# A helical minibinder against the regulator HpaR

The target is HpaR, the homoprotocatechuate degradation operon regulator, from Alphaproteobacteria. All structures and binding effects described here come from computation, and none has been measured.

Target sequence: MTTPDPDRPDAGARTRPDLPETSRSLPIVMLRARETMMAPIRQMLQKVDVTEQQWRVLRVLDERGTLDPKDLAQAACLLNPSLTRIMQHLERKGLIRRKDHPSDRRKVLLDITPEGVALLRAAAPESQAIFARLEEQLGRDKVERLLDLLNELSGLELD

Starting binder sequence: PPFNPFAFDLFILELSLFLENFAEFLKLVEEDPDDIDEEEIKKLFKELEEEFQKIYERFLKAQQ

This is the structural model for those sequences.
């Protein structure tokens, strides 16, 4: 009953041989997958009053410890000028703090505060529930393979 | 040179991410009650323009 009919009049709009299907475009598929994952995460983040970008900064600092802004921006997948404003915002909220660089007083180091850690911990149960639902639907083996492949992709030099 | 659909889709992905960074930046410039140094903001805008230029240049190289 669900067999496709290639002779239907609207099939021509879907068959553009000079353009690949969007479902087989890696960048487009990554955008779609990102939106699927981020929808419940955005609802979680609304409850703790941080944006996705601010969340990434807190997560990276909690994981890696004290970083300079360049390393933080790279690890959080942020542009440096965007991080500059995010740093000022998070510092004003008391979620991160600045520390003097041990060898150059003009340079700043950034660290998460106990209040920033508490924010991450407050979100952890919902974050874990979101991940558990992903594992339930895909299976743990597929999730692990997907993570391995995405990490491998991130290490490629495509330029 | 022939149209490269992968290069274009990658450019769209990078542009999408750039626009998310830019939107957050604008939100914080407008809403943040800190005293804002206008020269610092102008410098950061120029740096954002430079980041966009890097994205566009990568597309042009991949399109060649």
């Amino acid at each position: 009953m669900t067999t496709p009919d290639p002779d239907r009049p609207d099939a021509g709009a879907r068959t553009r041989p000079d353009l690949p299907e969007t479902s087989r475009s890696l960048p487009i598929v990554m955008l779609r997958a990102r939106e699927t994952m981020m929808a419940p995460i955005r609802q979680m983040l609304q409850k703790v009053d941080v944006t996705e970008q601010q969340w990434r900064v807190l997560r990276v600092l909690d994981e890696r410890g004290t970083l300079d802004p360049k390393d933080l921006a790279q690890a959080a997948c942020l542009l440096n000028p965007s991080l500059t404003r995010i740093m000022q915002h998070l510092e004003r909220k008391g979620l991160i703090r600045r520390k003097d660089h041990p060898s150059d007083r003009r340079k700043v180091l950034l660290d998460i505060t106990p209040e920033g850690v508490a924010l991450l911990r407050a979100a952890a149960p919902e974050s874990q529930a979101i991940f558990a639902r992903l594992e339930e639907q895909l299976g743990r083996d597929k999730v692990e393979r997907l993570l391995d492949l995405l990490n491998e992709l991130s290490g490629l030099e495509l330029d | 040179p022939p149209f490269n659909p992968f290069a274009f889709d990658l450019f769209i992905l990078e542009l999408s991410l750039f626009l998310e960074n830019f939107a957050e930046f604008l939100k914080l410039v407008e809403e943040d009650p800190d005293d804002i140094d206008e020269e610092e903001i102008k410098k950061l805008f120029k740096e954002l323009e430079e980041e966009f230029q890097k994205i566009y240049e990568r597309f042009l190289k991949a399109q060649q």

The 64-residue binder has two helices joined by a loop. Early in its first helix, Phe6, Asp9 and Leu13 gather around target Pro27. Farther along, Glu20 forms a salt bridge with target Arg34, Phe18 and Asn21 meet target Leu79, and Glu24 hydrogen-bonds to target Thr51 and Gln54. Leu28 and the loop residue Asp32 face the target helix carrying Arg85, His89 and Arg92, while the second helix runs past target Pro81.

Each design mutates the running best, initially this starting binder, and is compared with it.

## The Leu79 and Pro27 patches

E51A shortens a second-helix glutamate that rests against target Leu79. Computed binding goes down sharply, and the binder can no longer be placed with confidence. The methylene groups of glutamate can cover a hydrophobic neighbour, so lost cover may contribute, though this contact alone hardly explains so large an effect.

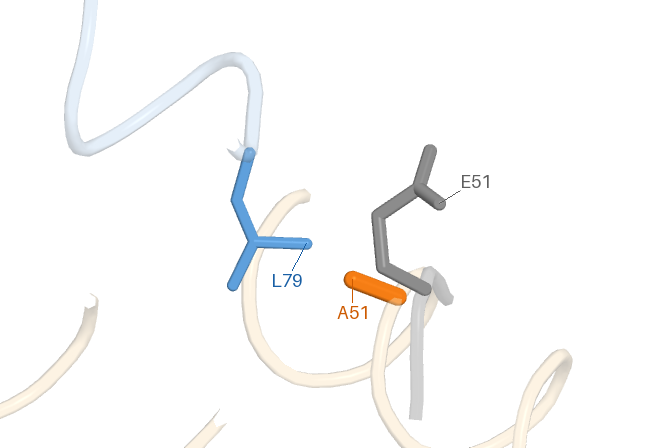
E51A beside target Leu79, with the old side chain in gray, the new one in orange and target residues in blue. The close-ups each come from a single predicted structure, whose polar contacts are dashed; the text goes by what most predictions agree on, which may be fewer bonds.

L10Y replaces a first-helix leucine that only grazes target Pro27. The design ranks far lower, with no reliable bound arrangement. The larger, more rigid tyrosine may not fit the available space, but the original contact is too faint to settle the cause.

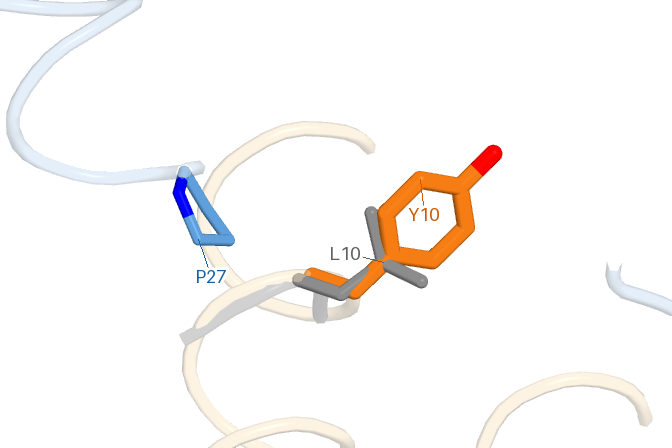
L10Y near target Pro27.

The neighbouring Asp9 hydrogen-bonds to target Ser25 and lies against Pro27 and Ile28. D9P is expected to reduce affinity greatly, and it leaves the binding mode uncertain. Proline lacks both the carboxylate and a backbone amide hydrogen, so it probably forfeits the bond to the serine while distorting the helix.

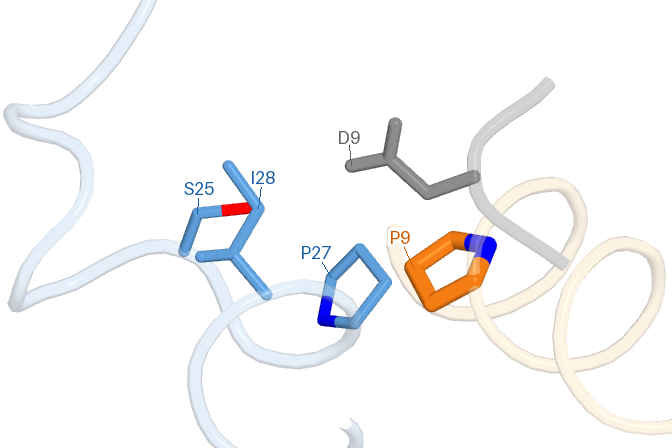
D9P with target Ser25, Pro27 and Ile28.

## The centre of the interface

F25I/K27T/E51Y changes a phenylalanine lying against target Arg85, a lysine brushing target Thr51 and the glutamate beside target Leu79. The combination underperforms in silico. Ile25 touches target Pro81, Ser82 and Arg85, Tyr51 meets Leu79 and Pro81, and Thr27 has no lasting contact. Elsewhere, binder Leu28, Glu40 and Leu44 lose interactions with target Arg85, Gln88 and Thr84, respectively. Those losses may outweigh the gains, but no single mutation can be blamed.

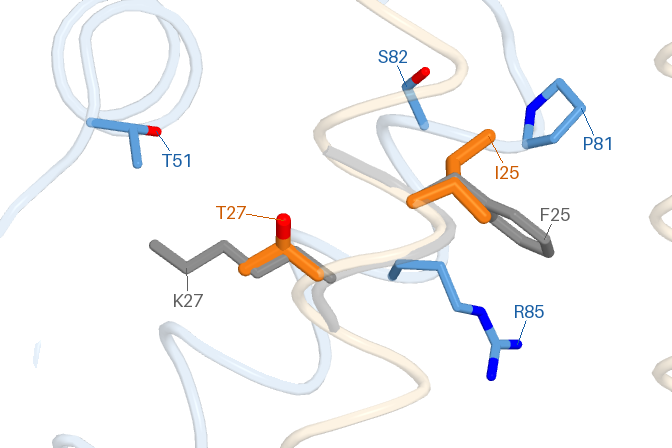
F25I and K27T with target Thr51, Pro81, Ser82 and Arg85.

N21Q adds a methylene to a first-helix asparagine that hydrogen-bonds to the backbone of target Leu79 and nestles against Leu79 and Ser82. Computed binding goes up strongly, and this becomes the running best. Gln21 keeps the backbone bond, hydrogen-bonds to Ser82 and also reaches target Gln53 and Leu78. The longer side chain appears to fill the site more completely while keeping its amide partnered, despite some lost packing at binder Glu24 and Leu44.

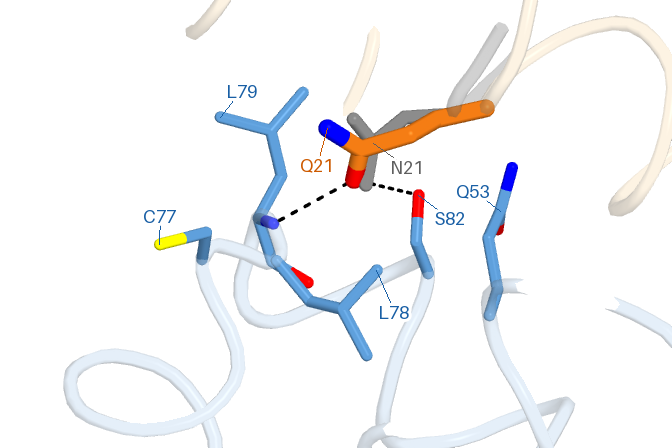
N21Q among target Gln53, Cys77, Leu78, Leu79 and Ser82.

Q21E/E40T/L48M alters that glutamine along with the second helix, where Glu40 hydrogen-bonds to target Gln88 and Leu48 touches target Pro81. The ranking is essentially unchanged, and the running best stands. Glu21 preserves the hydrogen bonds and most of the packing, Met48 still meets Pro81, and Thr40 loses touch with the target. Length may matter more than charge at position 21, although opposing effects could be cancelling.

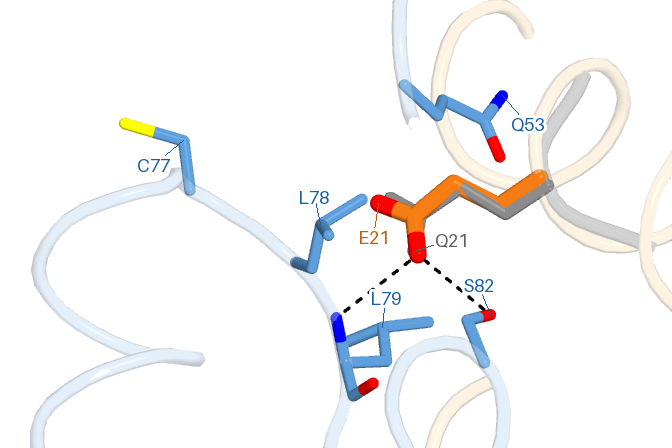
Q21E among target Gln53, Cys77, Leu78, Leu79 and Ser82.

## The rim and the connecting loop

In P5A/L15A/Y56W, only the proline has a regular target partner, Leu19; the leucine and tyrosine have none. Computed binding holds level, and the mutations are not kept. Ala5 just skims target Leu19, while Ala15 and Trp56 make no lasting contact. These peripheral positions seem to contribute little to recognition.

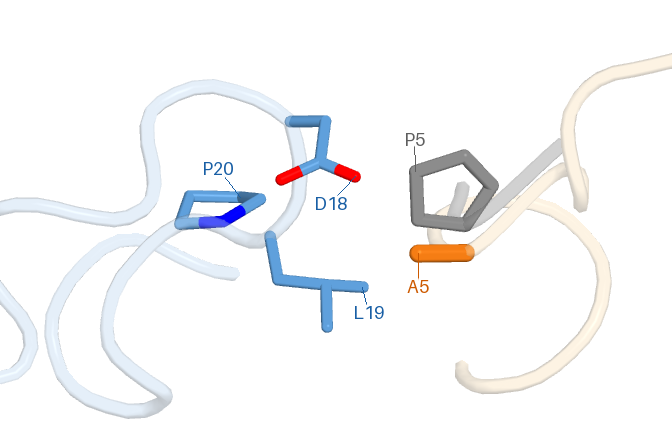
P5A near target Asp18, Leu19 and Pro20.

R58K exchanges one positive side chain for another late in the second helix, where the arginine has no consistent target contact. The design ranks about the same and is set aside. Lys58 makes only a glancing approach to target Asp159, as suits a position largely outside the interface.

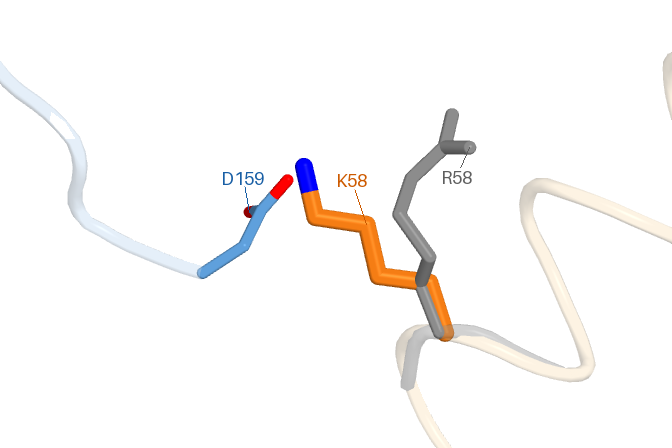
R58K near target Asp159.

D32G removes a loop side chain. In the running best, Asp32 forms salt bridges with target Arg85 and Arg92, a hydrogen bond with His89 and a backbone hydrogen bond with Arg85. The mutation is expected to reduce affinity. Gly32 no longer engages the target, and binder Asp35 also loses its salt bridge to Arg92. This basic patch probably needs an acidic partner, and glycine may loosen the loop as well.

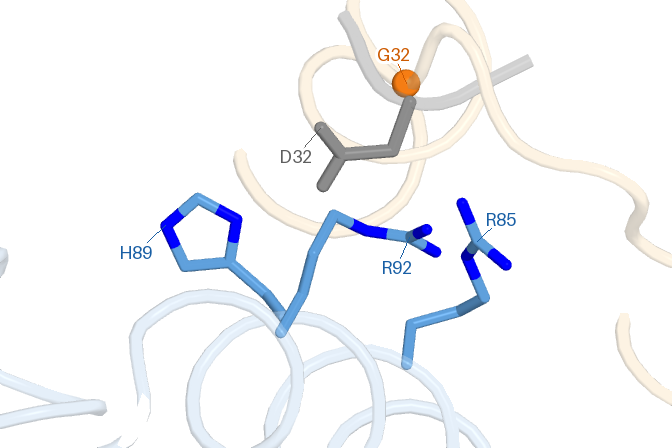
D32G facing target Arg85, His89 and Arg92.

## Packing along the two helices

Binder Phe18 rests against target Leu79, and F18L trades its ring for a smaller, branched side chain. The design underperforms badly in silico, and no dependable complex emerges. Hydrophobicity alone is apparently insufficient here. The broad ring may cover Leu79 better or help support the binder's own fold.

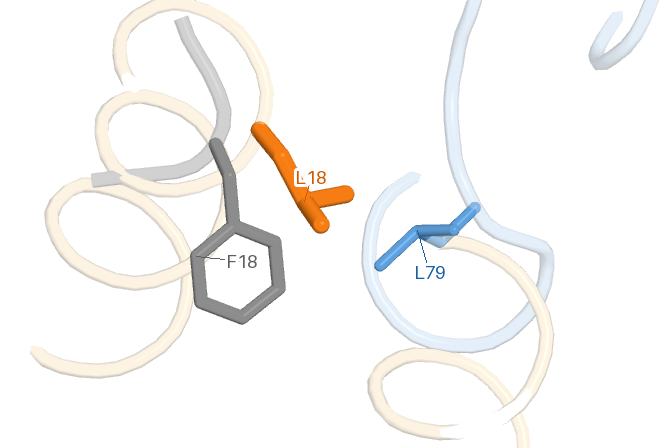
F18L beside target Leu79.

F6Y/L17Y/L44V changes three hydrophobic residues: Phe6 against target Pro27, Leu17 against target Arg34, and Leu44 against target Pro81 and Thr84. Computed binding falls steeply, leaving the binder's placement unresolved. Buried hydroxyls, crowding at position 17 and the shorter reach of valine are all possible causes, and this design cannot separate them.

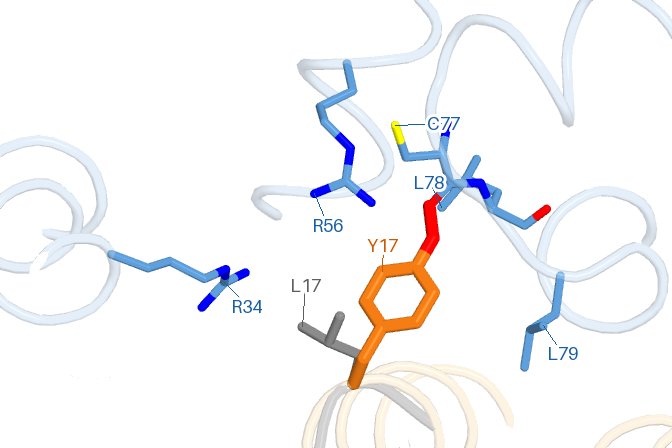
L17Y with target Arg34, Arg56, Cys77, Leu78 and Leu79.

E20D/I36V/L48K shortens the glutamate that pairs with target Arg34 near the like-charged Glu35. It also trims a loop isoleucine that skims target Arg85 and Gln88, and puts a charge on the position touching target Pro81. The design ranks far lower and yields no trustworthy docking. Aspartate may fall short of the arginine, or lysine may suit the nonpolar proline poorly, but neither is tested alone.

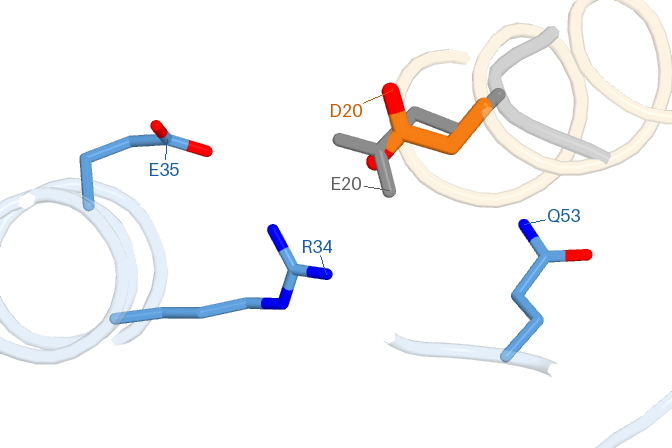
E20D with target Arg34, Glu35 and Gln53.

L28Y/L44V/E51V enlarges the leucine set against target Arg85, Ile86 and His89. It also puts valines where Leu44 meets target Pro81 and Thr84 and Glu51 meets target Leu79 and Pro81. The set is expected to reduce affinity severely, and the bound geometry becomes uncertain. Valine is short and forms helices less readily, so the second helix may suffer, though the tyrosine could share responsibility.

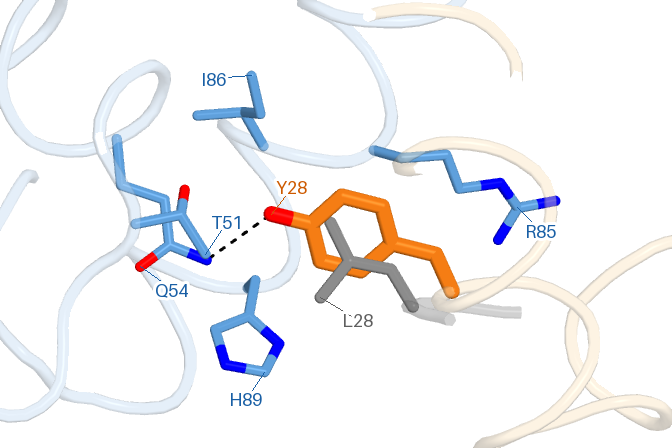
L28Y with target Thr51, Gln54, Arg85, Ile86 and His89.

L48F places an aromatic ring where the second-helix leucine touches only target Pro81. It outperforms the running best in silico and takes its place, carrying N21Q with it. Phe48 spans target Leu79, Pro81 and Ser82. Its broad face probably covers surface left open by leucine and by methionine, which also reaches only the proline.

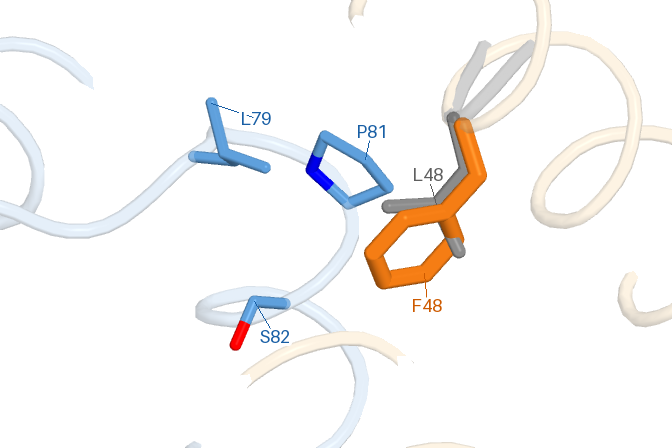
L48F against target Leu79, Pro81 and Ser82.

## The polar contacts and their neighbours

D9E/Q21N/R58K lengthens the aspartate bonded to target Ser25, shortens the glutamine that reaches target Gln53 and Leu78, and swaps the peripheral arginine. Computed binding goes down. Glu9 retains the aspartate's contacts and Lys58 merely brushes target Asp159, whereas Asn21 keeps its hydrogen bonds but loses Gln53 and Leu78. Given the earlier result for N21Q alone, the reversal at position 21 is the likeliest cause.

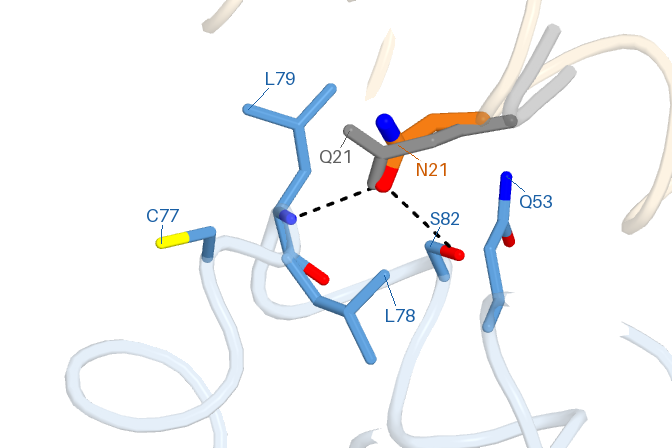
Q21N among target Gln53, Cys77, Leu78, Leu79 and Ser82.

S16T/D32E/R58K changes a serine in faint contact with target Leu31, the loop aspartate engaging target Arg85, His89 and Arg92, and again the peripheral arginine. The combination is expected to enhance affinity, and all three mutations join the running best. Glu32 keeps the Arg85 salt bridge and His89 hydrogen bond, and now lies along His89 and Arg92, though without the Arg92 salt bridge or the backbone bond to Arg85. Thr16 stays marginal and Lys58 has no lasting contact. The longer acid is a plausible source of the gain, but it is not isolated from S16T.

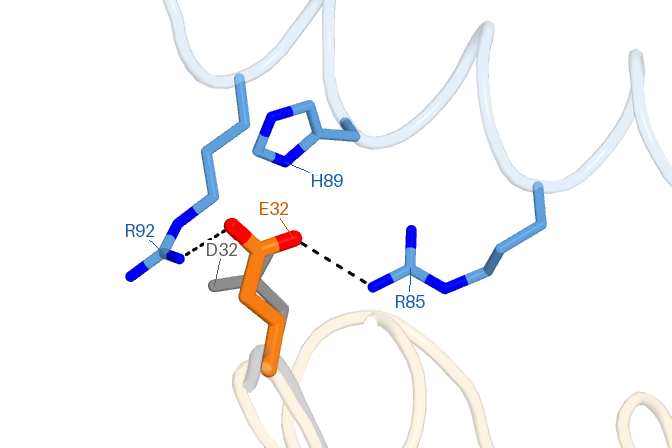
D32E facing target Arg85, His89 and Arg92.

F18A/I36V/E51S shrinks the phenylalanine and glutamate that touch target Leu79, together with the isoleucine skimming target Arg85 and Gln88. This design ranks lower. Ala18 scarcely reaches Leu79, Ser51 still touches it, and Val36 grazes only Arg85. Thinner cover over Leu79 is a reasonable explanation. The complex remains defined, unlike with F18L or E51A, perhaps because Phe48 now shares this patch.

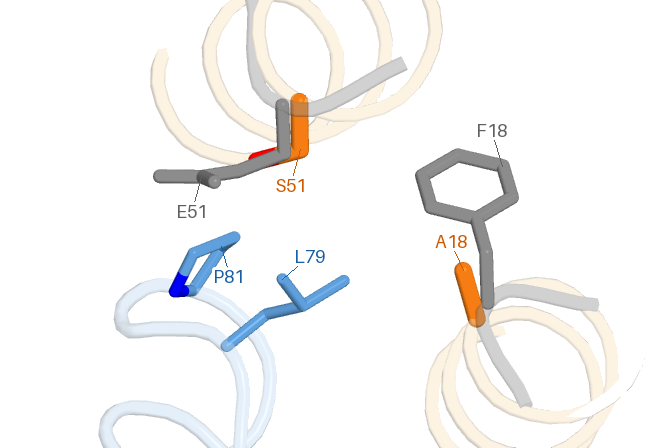
E51S and F18A near target Leu79 and Pro81.

Binder Leu28 lies against target Arg85, Ile86 and His89, and its backbone hydrogen-bonds to Arg85. Its isomer, introduced by L28I, underperforms in silico. Ile28 touches the same residues, but the backbone bond disappears, as does the salt bridge from binder Glu32 to Arg85. Branching close to the backbone may disturb the geometry that holds this arginine.

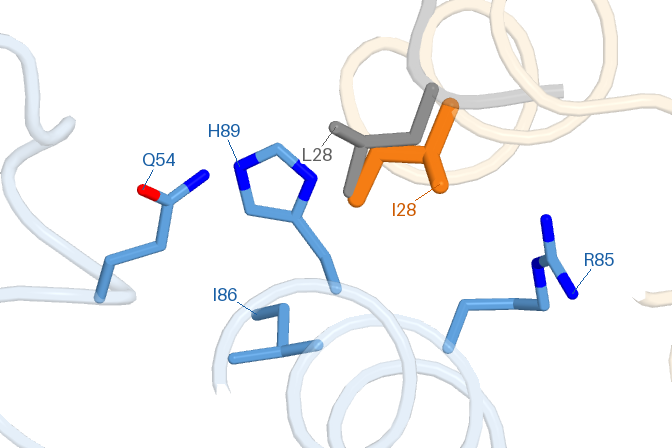
L28I with target Gln54, Arg85, Ile86 and His89.

L28Y, this time alone, puts a phenol ring in place of the same leucine beside target Arg85, Ile86 and His89. Computed binding goes down. Tyr28 retains the packing and hydrogen-bonds to target Gln54, but binder Glu24 loses its own bond to that glutamine. The new bond thus seems only to replace an existing one, and, as with isoleucine, the backbone bond to Arg85 is lost.

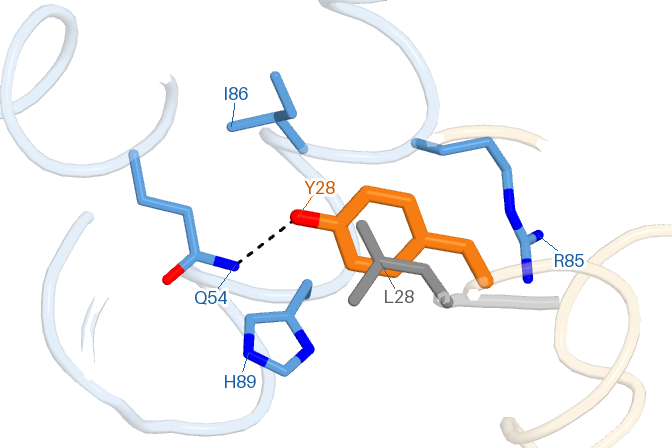
L28Y with target Gln54, Arg85, Ile86 and His89.

## What HpaR asks of a binder

The best design overall is S16T/N21Q/D32E/L48F/R58K, which ranks far above the start and has a confidently predicted interface.

Final binder sequence: PPFNPFAFDLFILELTLFLEQFAEFLKLVEEEPDDIDEEEIKKLFKEFEEEFQKIYEKFLKAQQ

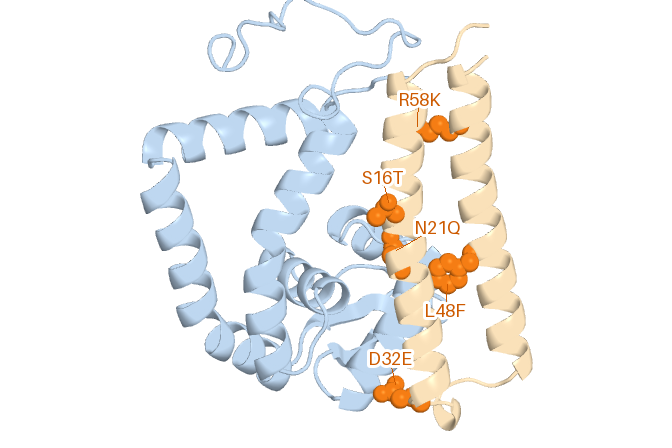
The whole final complex, with the target in pale blue, the binder in pale orange and side chains that differ from the start as orange spheres.

The predictions favor thorough coverage of the target surface from Leu78 to Ser82. Binder position 21 does best with a polar side chain of glutamine's length, which bonds to the Leu79 backbone while reaching Gln53 and Leu78. Around it, they favor phenylalanines at 18 and 48 and the retained glutamate at 51.

At the target's Arg85, His89 and Arg92 patch, they favor leucine at binder position 28 and an acid at 32, with glutamate in the best design. At the other end, they favor keeping Asp9 against target Ser25 and Leu10 beside it. Binder Glu20 and Glu24 maintain polar links to target Arg34 and Gln54 in the best design, though neither is mutated alone. Positions 5, 15, 56 and 58 appear tolerant of the substitutions tried.

The changes to avoid, by these predictions, are proline at 9, tyrosine at 10, smaller side chains around target Leu79, glycine at 32, and isoleucine or tyrosine at 28. Added length or bulk is favored where it covers more of the target while leaving the neighbouring polar contacts largely intact.